Scientist: How can a nanobody grip a largely helical surface where positively charged side chains lie among aromatic and aliphatic ones? That is the problem at this site on an ArpU family transcriptional regulator.

The target sequence is: MVLDEIETARRAYYFLKSYKSLHTLAERKNERGAFKDKAVELVTEIEAYRDNLDEVKREIFANLFTKKPKETKKLCDLYKVLCVDKIEYRHLKTEILLDFAKSYRKGALLVYKT

The starting nanobody is: EVQLVESGGGVVQPGGSLRLSCAASGFSGDFLIMYWYRQAAGIERELIASIMIFGPEVYVDSVKGRFTISRDNSENTMYLQMNSLRAEDTGLYYCTAVGPREDGDGHENVEYWGQGTLVTVSS

In silico complex, binder last:
Amino acid sequence: MVLDEIETARRAYYFLKSYKSLHTLAERKNERGAFKDKAVELVTEIEAYRDNLDEVKREIFANLFTKKPKETKKLCDLYKVLCVDKIEYRHLKTEILLDFAKSYRKGALLVYKT
Amino acid sequence: EVQLVESGGGVVQPGGSLRLSCAASGFSGDFLIMYWYRQAAGIERELIASIMIFGPEVYVDSVKGRFTISRDNSENTMYLQMNSLRAEDTGLYYCTAVGPREDGDGHENVEYWGQGTLVTVSS
């Protein structure tokens, strides 16, 4: 079976984009039970993955998914801080997304070509 | 431009079933998370079910086993199948959906709300 890297990366990207909304749900004072518990579980798992990345990949991951909107850098500024160009950034981003998909819940986000 | 429209509410006897729909328009991407809330008279709005695009479905205990959330991404539509309805399920049911802000750089999610559909469970 051949991994569909494009679709796998897309799934991981959209799953990880949920972080900010899950984080908000996890912090709601009046929310209880299964929704808050699941949100805390997923946020913790995403944060643990982020925190184990090397410095460059961690900054890319954080800027895409986990930073508050006011703390995010525009791509032109991010390229300068990380000393990468647009092509290197694109490759690192894809590498991060595929790596996350492979590690998350024993491959729950993986998609294979038919 | 983004609109969420609920439908399928109505009056039903205890033990009956209803299927709610939430149709979205004006959004070009995929919603990340979609929710159903309900609000009984005089009570704060309650989150009762959620569904992530590639993640788990979650339910509040009072509806678990009776309600099923689902989504059709090709039609940008979410459903709530409600079985074994009880008088306590009476209320206004809202759908919500969360997606990246389309006119930004993708760092901010926006939550959209429908106007609600009324469900009345009475004998």
């Amino acid at each position: 079976m051949v991994l569909d890297e494009i679709e796998t990366a897309r799934r991981a990207y959209y799953f990880l984009k949920s972080y900010k909304s899950l984080h908000t749900l996890a912090e709601r004072k009046n929310e209880r039970g299964a929704f808050k518990d699941k949100a805390v579980e997923l946020v913790t798992e995403i944060e643990a993955y982020r925190d184990n990345l090397d410095e460059v990949k961690r900054e890319i991951f954080a800027n895409l998914f986990t930073k508050k909107p006011k703390e995010t850098k525009k791509l032109c500024d991010l390229y300068k801080v990380l000393c990468v160009d647009k092509i290197e950034y694109r490759h690192l981003k894809t590498e991060i997304l595929l790596d996350f998909a492979k590690s998350y819940r024993k491959g729950a986000l993986l998609v294979y070509k038919t | 431009e983004v609109q969420l429209v609920e439908s399928g509410g109505g009056v039903v006897q205890p033990g009956g079933s209803l299927r709610l729909s939430c149709a979205a328009s004006g959004f070009s991407g995929d919603f990340l998370i979609m929710y159903w809330y309900r609000q009984a008279a005089g009570i704060e709005r309650e989150l009762i079910a959620s569904i992530m695009i590639f993640g788990p479905e979650v339910y509040v205990d009072s509806v678990k086993g009776r309600f099923t959330i689902s989504r059709d991404n090709s039609e940008n539509t979410m459903y709530l199948q409600m079985n074994s309805l009880r008088a306590e399920d009476t209320g206004l049911y809202y759908c919500t959906a969360v997606g990246p802000r389309e006119d930004g750089d993708g760092h901010e999610n926006v939550e959209y709300w429908g106007q609600g559909t009324l469900v009345t469970v009475s004998s």

Colleague: It has to cover nonpolar surface while leaving charged groups access to water or a partner. All structures and binding outcomes here are computational estimates, with nothing measured. Numbering is sequential along each chain, not by an antibody scheme.

Scientist: The first step is D30→K in the binder's CDR1, where aspartate forms a salt bridge with target R10. What happens?

Colleague: The mutation is predicted to strengthen binding and enters the working design. K30 lies against target Y14, while binder I53 gains contact with Y14 and binder L32 with target S18. The added packing may outweigh the lost salt bridge.

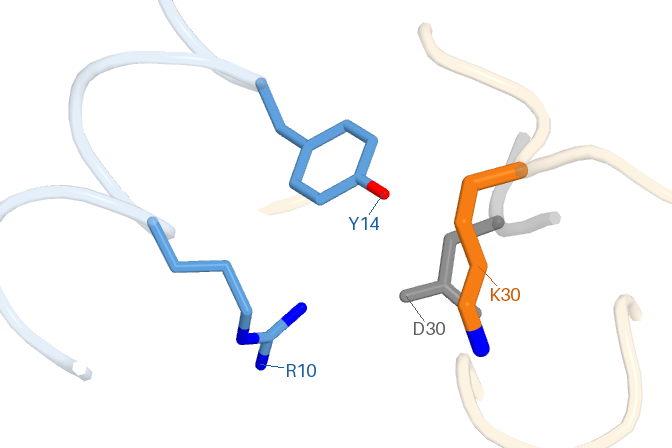
D30→K beside target R10 and Y14, with the old side chain gray, the new one orange and target residues blue. Only one of the repeated predictions is pictured each time, with dashes for its possible hydrogen bonds; some don't hold up in repeat predictions, and the text doesn't count them.

Scientist: What about G55→P + N109→Y? In CDR2, G55 only grazes target F15; in CDR3, N109 hydrogen-bonds to target S21 and the K17 backbone.

Colleague: The pair is predicted to be strongly deleterious and is dropped. No reliable bound arrangement emerges. Proline could strain the loop, or tyrosine could disrupt the hydrogen bonds, but their effects cannot be separated.

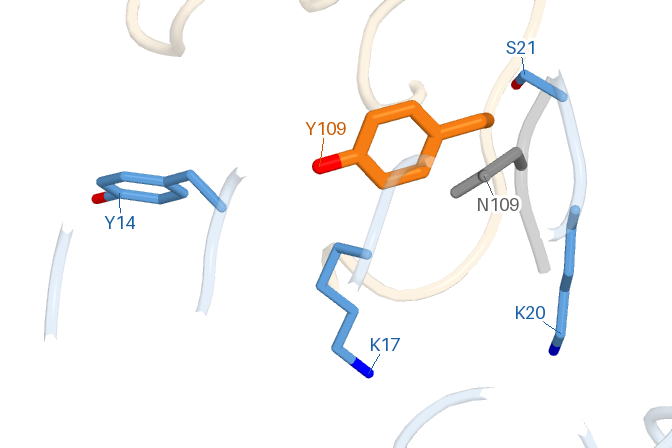
N109→Y with target Y14, K17, K20 and S21.

Scientist: P56 in CDR2 rests against target K38 and L42. How does P56→D fare?

Colleague: It is predicted to weaken binding sharply, so proline stays. Aspartate might seem a natural partner for lysine, but the complex is too uncertain to show contacts. Proline's nonpolar ring and backbone restraint may matter more.

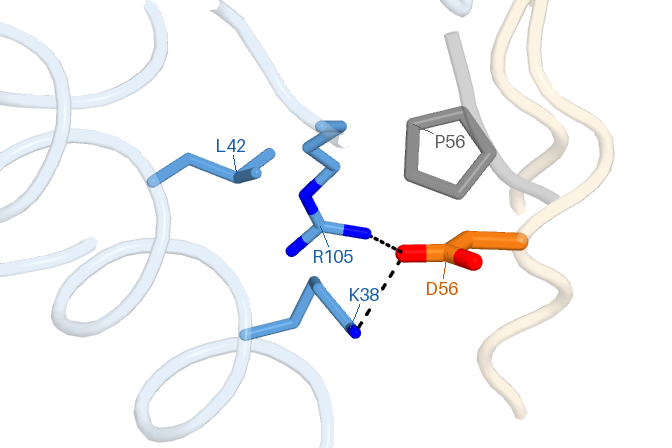
P56→D with target K38, L42 and R105.

Scientist: And F54→Y, where the CDR2 phenylalanine touches target R11 and Y14?

Colleague: That is predicted to boost binding, and it carries forward. Y54 still meets target R11 but now touches L109 instead of Y14. Tyrosine keeps the flat ring, and its hydroxyl may suit the partly polar surroundings.

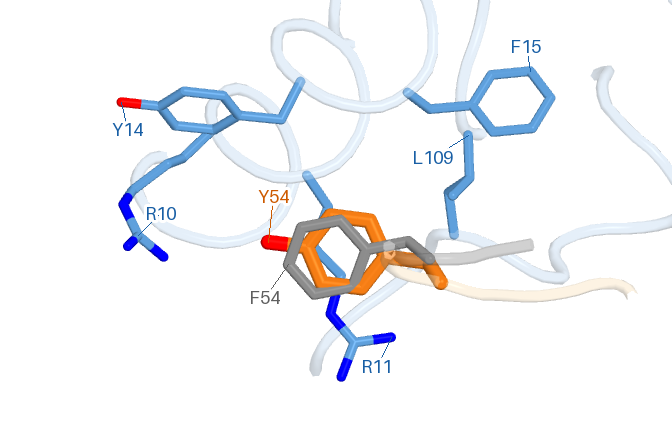
F54→Y with target R11, Y14 and L109.

Scientist: Nearby, M52 sits against target F15 and L22. What does M52→L do?

Colleague: It is predicted to be beneficial and joins the working design. Leucine touches the same residues, so the contacts alone don't explain the gain. Perhaps a less flexible side chain settles into this hydrophobic patch at lower cost.

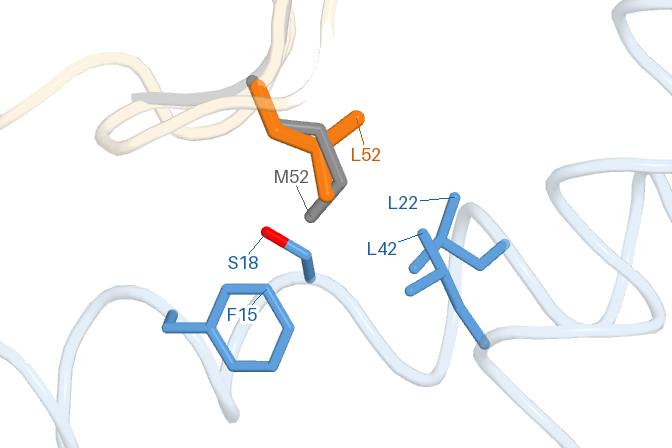
M52→L with target F15 and L22.

Scientist: Consider V58→Y + N109→Y. V58 in CDR2 contacts target A34, F35 and K38, and N109 has its hydrogen bonds to target K17 and S21.

Colleague: Together they are predicted to diminish binding greatly, and neither is kept. The nanobody cannot be placed with confidence. N109→Y has now appeared in two unfavorable pairs, which raises suspicion without isolating its effect.

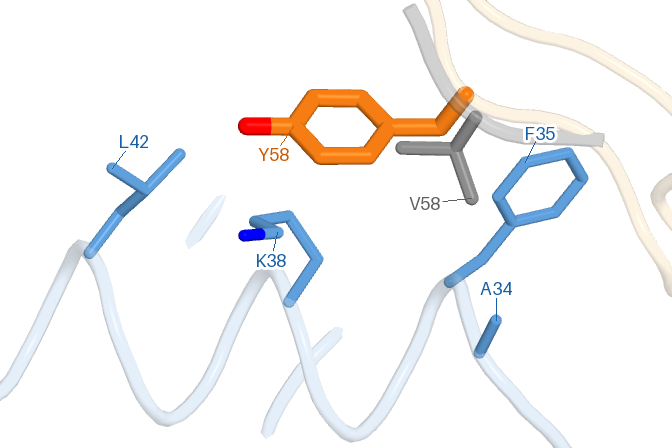
V58→Y with target A34, F35 and K38.

Scientist: How about I33→Y + G106→N? I33 in CDR1 touches target S18 and L22, while the backbone of G106 in CDR3 hydrogen-bonds to target K17.

Colleague: This step is predicted to be highly deleterious, leaving the working design unchanged. Y33 keeps target L22 but loses S18, and N106 preserves the backbone bond. The ring may fit poorly, or the loop may need glycine's flexibility.

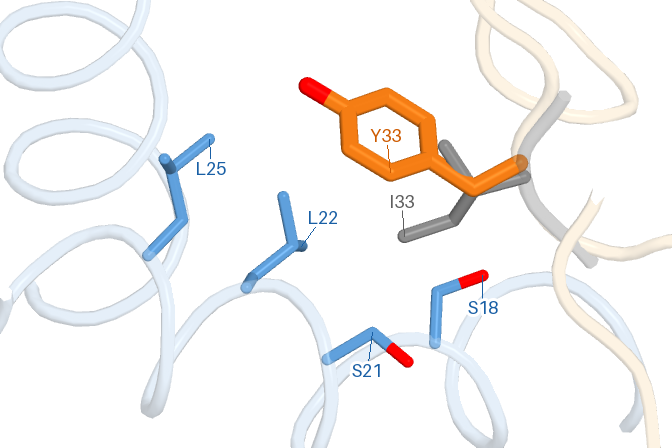
I33→Y with target S18 and L22.

Scientist: Binder G55 hardly reaches target F15. What comes of G55→M?

Colleague: Binding is predicted to weaken, so glycine remains. Methionine reaches target F15, Y104 and R105, but binder L52 loses F15 and binder P56 loses target K38. The new side chain seems to gain contacts at its neighbors' expense.

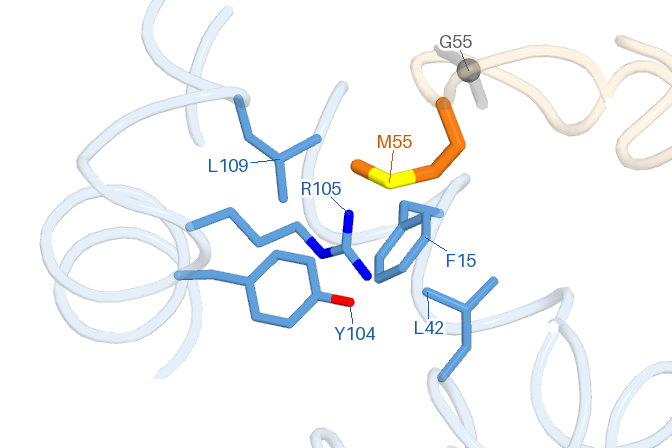
G55→M with target F15, Y104 and R105.

Scientist: Binder K30 leans on target Y14, close to the positive charge of R10. What about K30→R?

Colleague: It is predicted to be neutral, and lysine stays. Arginine remains near target R10 and lacks the Y14 contact. That suggests this particular contact is not the whole explanation for lysine's earlier advantage over aspartate.

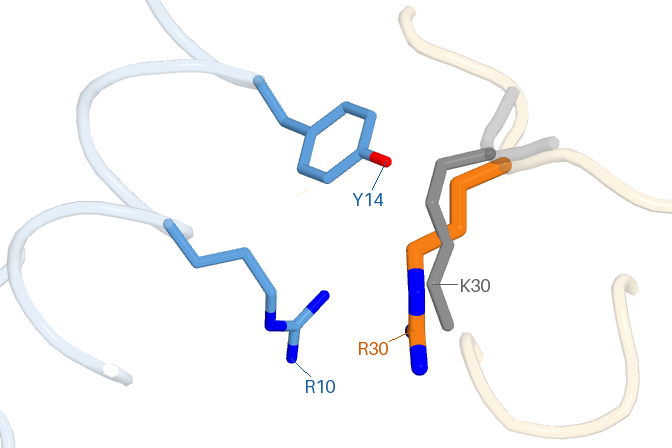
K30→R with target R10 and Y14.

Scientist: Y54→R replaces the ring lying against target R11 and L109. What is the result?

Colleague: The mutation is predicted to diminish binding severely and is discarded. There is no dependable structure to interpret, though losing the ring and putting a positive charge beside target R11 could both contribute.

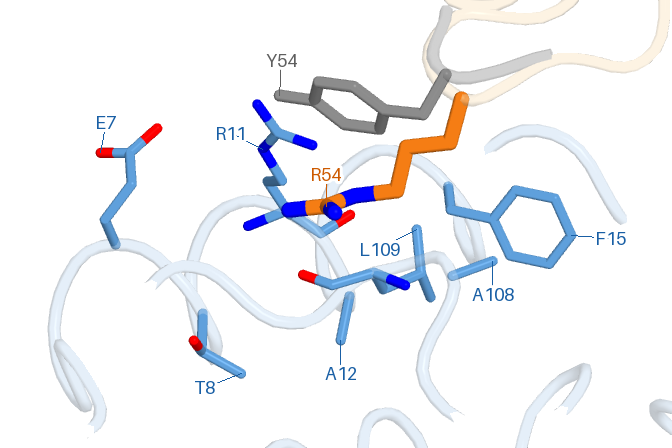
Y54→R overlaid on the earlier design's pose, with target E7, R11, F15 and L109.

Scientist: What does V58→M do where valine meets target A34, F35 and K38?

Colleague: It is predicted to weaken binding greatly, so valine is retained. Methionine keeps target F35 and K38 but loses A34. Binder P56 also loses K38, and binder N109 its bond to the target K17 backbone. The longer chain may shift how the nanobody sits.

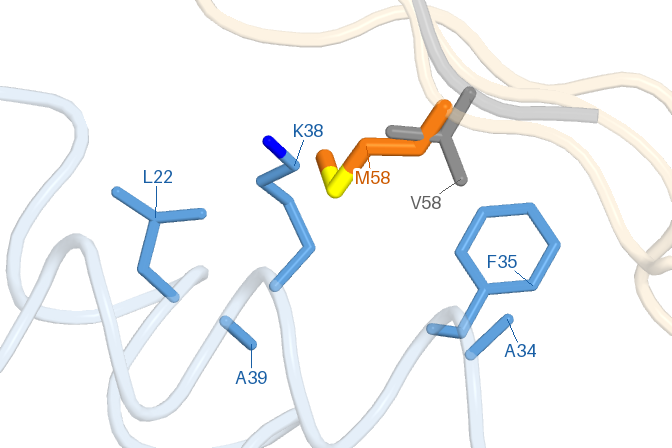
V58→M with target A34, F35 and K38.

Scientist: And Y54→S, again replacing the tyrosine against target R11 and L109?

Colleague: That is predicted to be strongly deleterious, and tyrosine stays. Serine hydrogen-bonds to target R11 and the A108 backbone, and binder I53 gains contact with R11. These additions apparently cannot replace a broad aromatic surface.

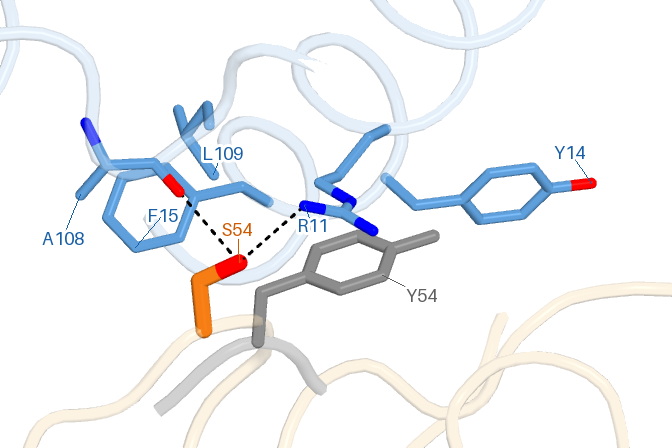
Y54→S with target R11, A108 and L109.

Scientist: F31→I + G99→A changes residues in CDR1 and CDR3, neither in consistent contact with the target. What follows?

Colleague: The pair is predicted to strengthen binding, and both enter the working design. Neither new residue makes a steady contact, and binder I33 loses target L22, so the contacts don't explain it. An effect on loop shape is possible, from either mutation or both.

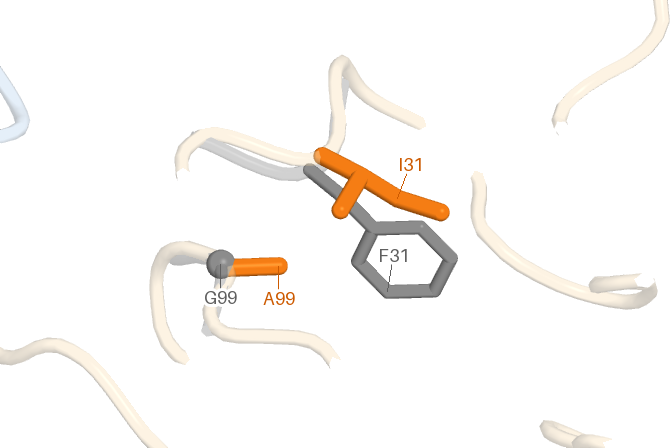
F31→I + G99→A, with no target residue close enough to draw.

Scientist: L32 in CDR1 lies against target Y14 and K17. How does L32→W turn out?

Colleague: It is predicted to diminish binding substantially and is set aside. Tryptophan adds target S18 to those contacts, and binder I33 regains target L22, but binder G106 loses its backbone bond to K17. The bulky ring may disturb the fit of CDR3.

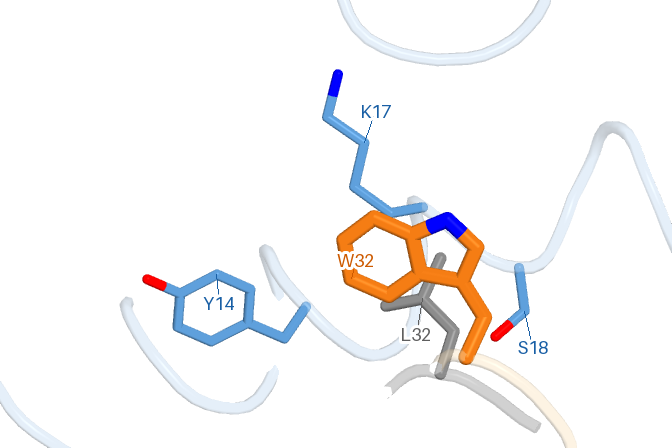
L32→W with target Y14, K17 and S18.

Scientist: V58→I adds one carbon to the side chain touching target A34, F35 and K38. What is its effect?

Colleague: It is predicted to be deleterious, so the working design keeps valine. Isoleucine has the same partners, leaving no obvious cause. Taken with methionine, it suggests there is little spare room here.

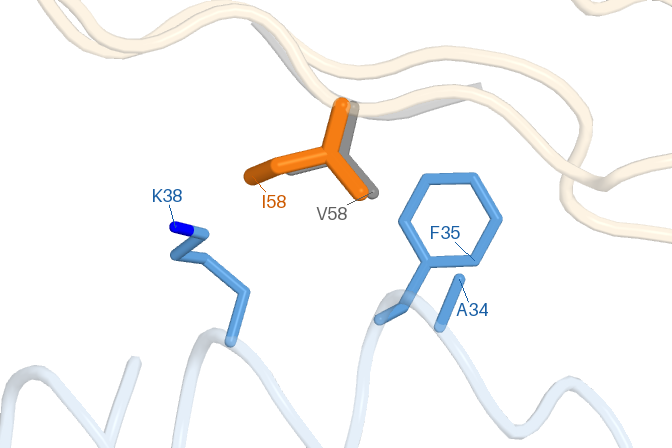
V58→I with target A34, F35 and K38.

Scientist: Take Y54→D + H107→I. Y54 meets target R11 and L109, while H107 in CDR3 touches target P69 and T72 and bonds through its backbone to K20.

Colleague: Binding is predicted to weaken sharply, and neither is adopted. I107 keeps histidine's contacts, and D54 forms a salt bridge with target R11. CDR1 gains some packing, but binder L52 and V60 lose target F15 and F35, respectively. Removing the ring is a plausible cause, given the other substitutions at 54, though H107→I may contribute.

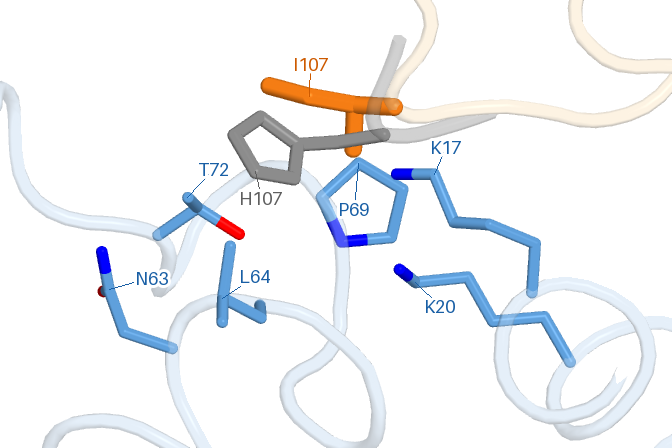
H107→I with target K20, P69 and T72.

Scientist: What of K30→W + L32→R? Both existing residues touch target Y14, and L32 also meets target K17.

Colleague: The combination is predicted to be highly deleterious and is not carried forward. W30 contacts and hydrogen-bonds to target Y14; R32 touches target K17 and S18 and bonds to the K17 backbone. However, binder I33 loses S18, G106 its K17 bond, and H107 its contact with target T72. Either larger residue might unsettle the loops.

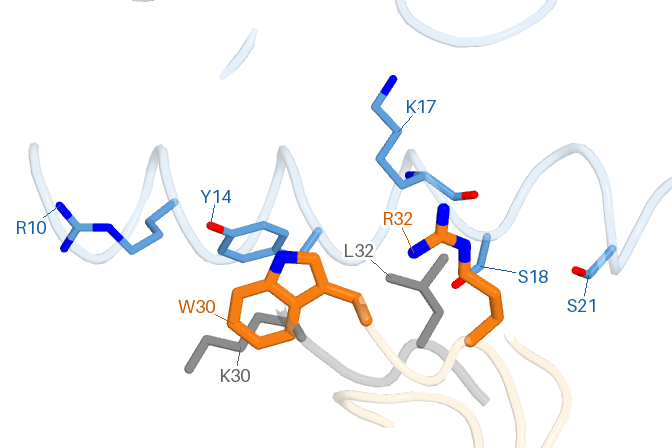
K30→W + L32→R with target R10, Y14, K17 and S18.

Scientist: And L32→F alone, at the leucine against target Y14 and K17?

Colleague: It is predicted to diminish binding, so leucine stays. Phenylalanine keeps target K17 but trades Y14 for S18. Binder G106 again loses its backbone bond, as in every variant at 32, suggesting that extra bulk there interferes with it.

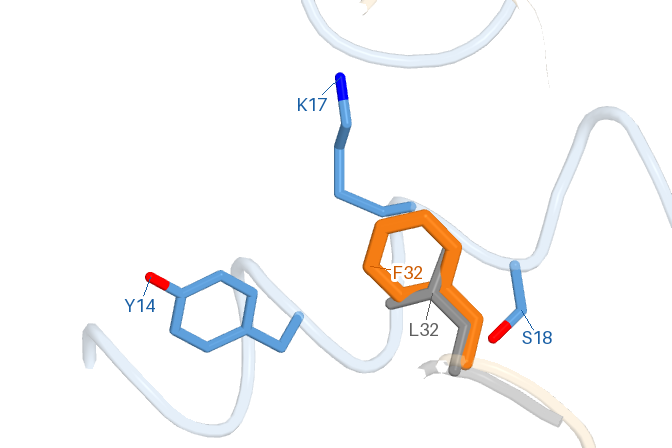
L32→F with target Y14, K17 and S18.

Scientist: Which design comes out best overall?

Colleague: The one carrying D30→K + F31→I + M52→L + F54→Y + G99→A. It is predicted to bind far better than the starting nanobody, with a confidently modelled interface.

Its sequence is: EVQLVESGGGVVQPGGSLRLSCAASGFSGKILIMYWYRQAAGIERELIASILIYGPEVYVDSVKGRFTISRDNSENTMYLQMNSLRAEDTGLYYCTAVAPREDGDGHENVEYWGQGTLVTVSS

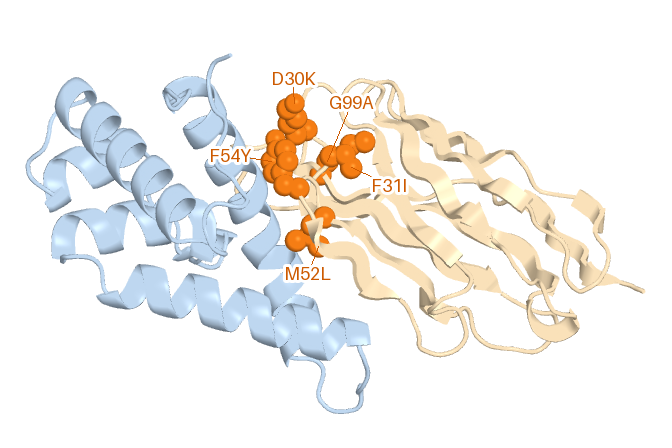
The whole final complex, with the target pale blue, the binder pale orange and side chains that differ from the start as orange spheres.

Scientist: So what does this target want from a binder?

Colleague: The predictions favor compact nonpolar side chains against its helices: binder L32 on target Y14 and K17, L52 on target F15 and L22, P56 on target K38 and L42, and V58 on target A34, F35 and K38. Binder L47, S50 and V60 also cover F35. At binder position 54 they favor an aromatic ring, preferably tyrosine, against target R11 and L109. Position 30 takes lysine or arginine about equally, 55 does best as glycine, and I31 with A99 helps as a pair.

CDR3 supplies the hydrogen bonds, from binder G106, H107 and N109 to target K17, K20 and S21, and these appear worth preserving. The predictions argue against enlarging binder positions 32, 55 or 58, removing the ring at 54, or trading packing for an acidic residue simply because a positive charge is nearby. Here, a new contact is seldom predicted to pay if it disturbs those around it.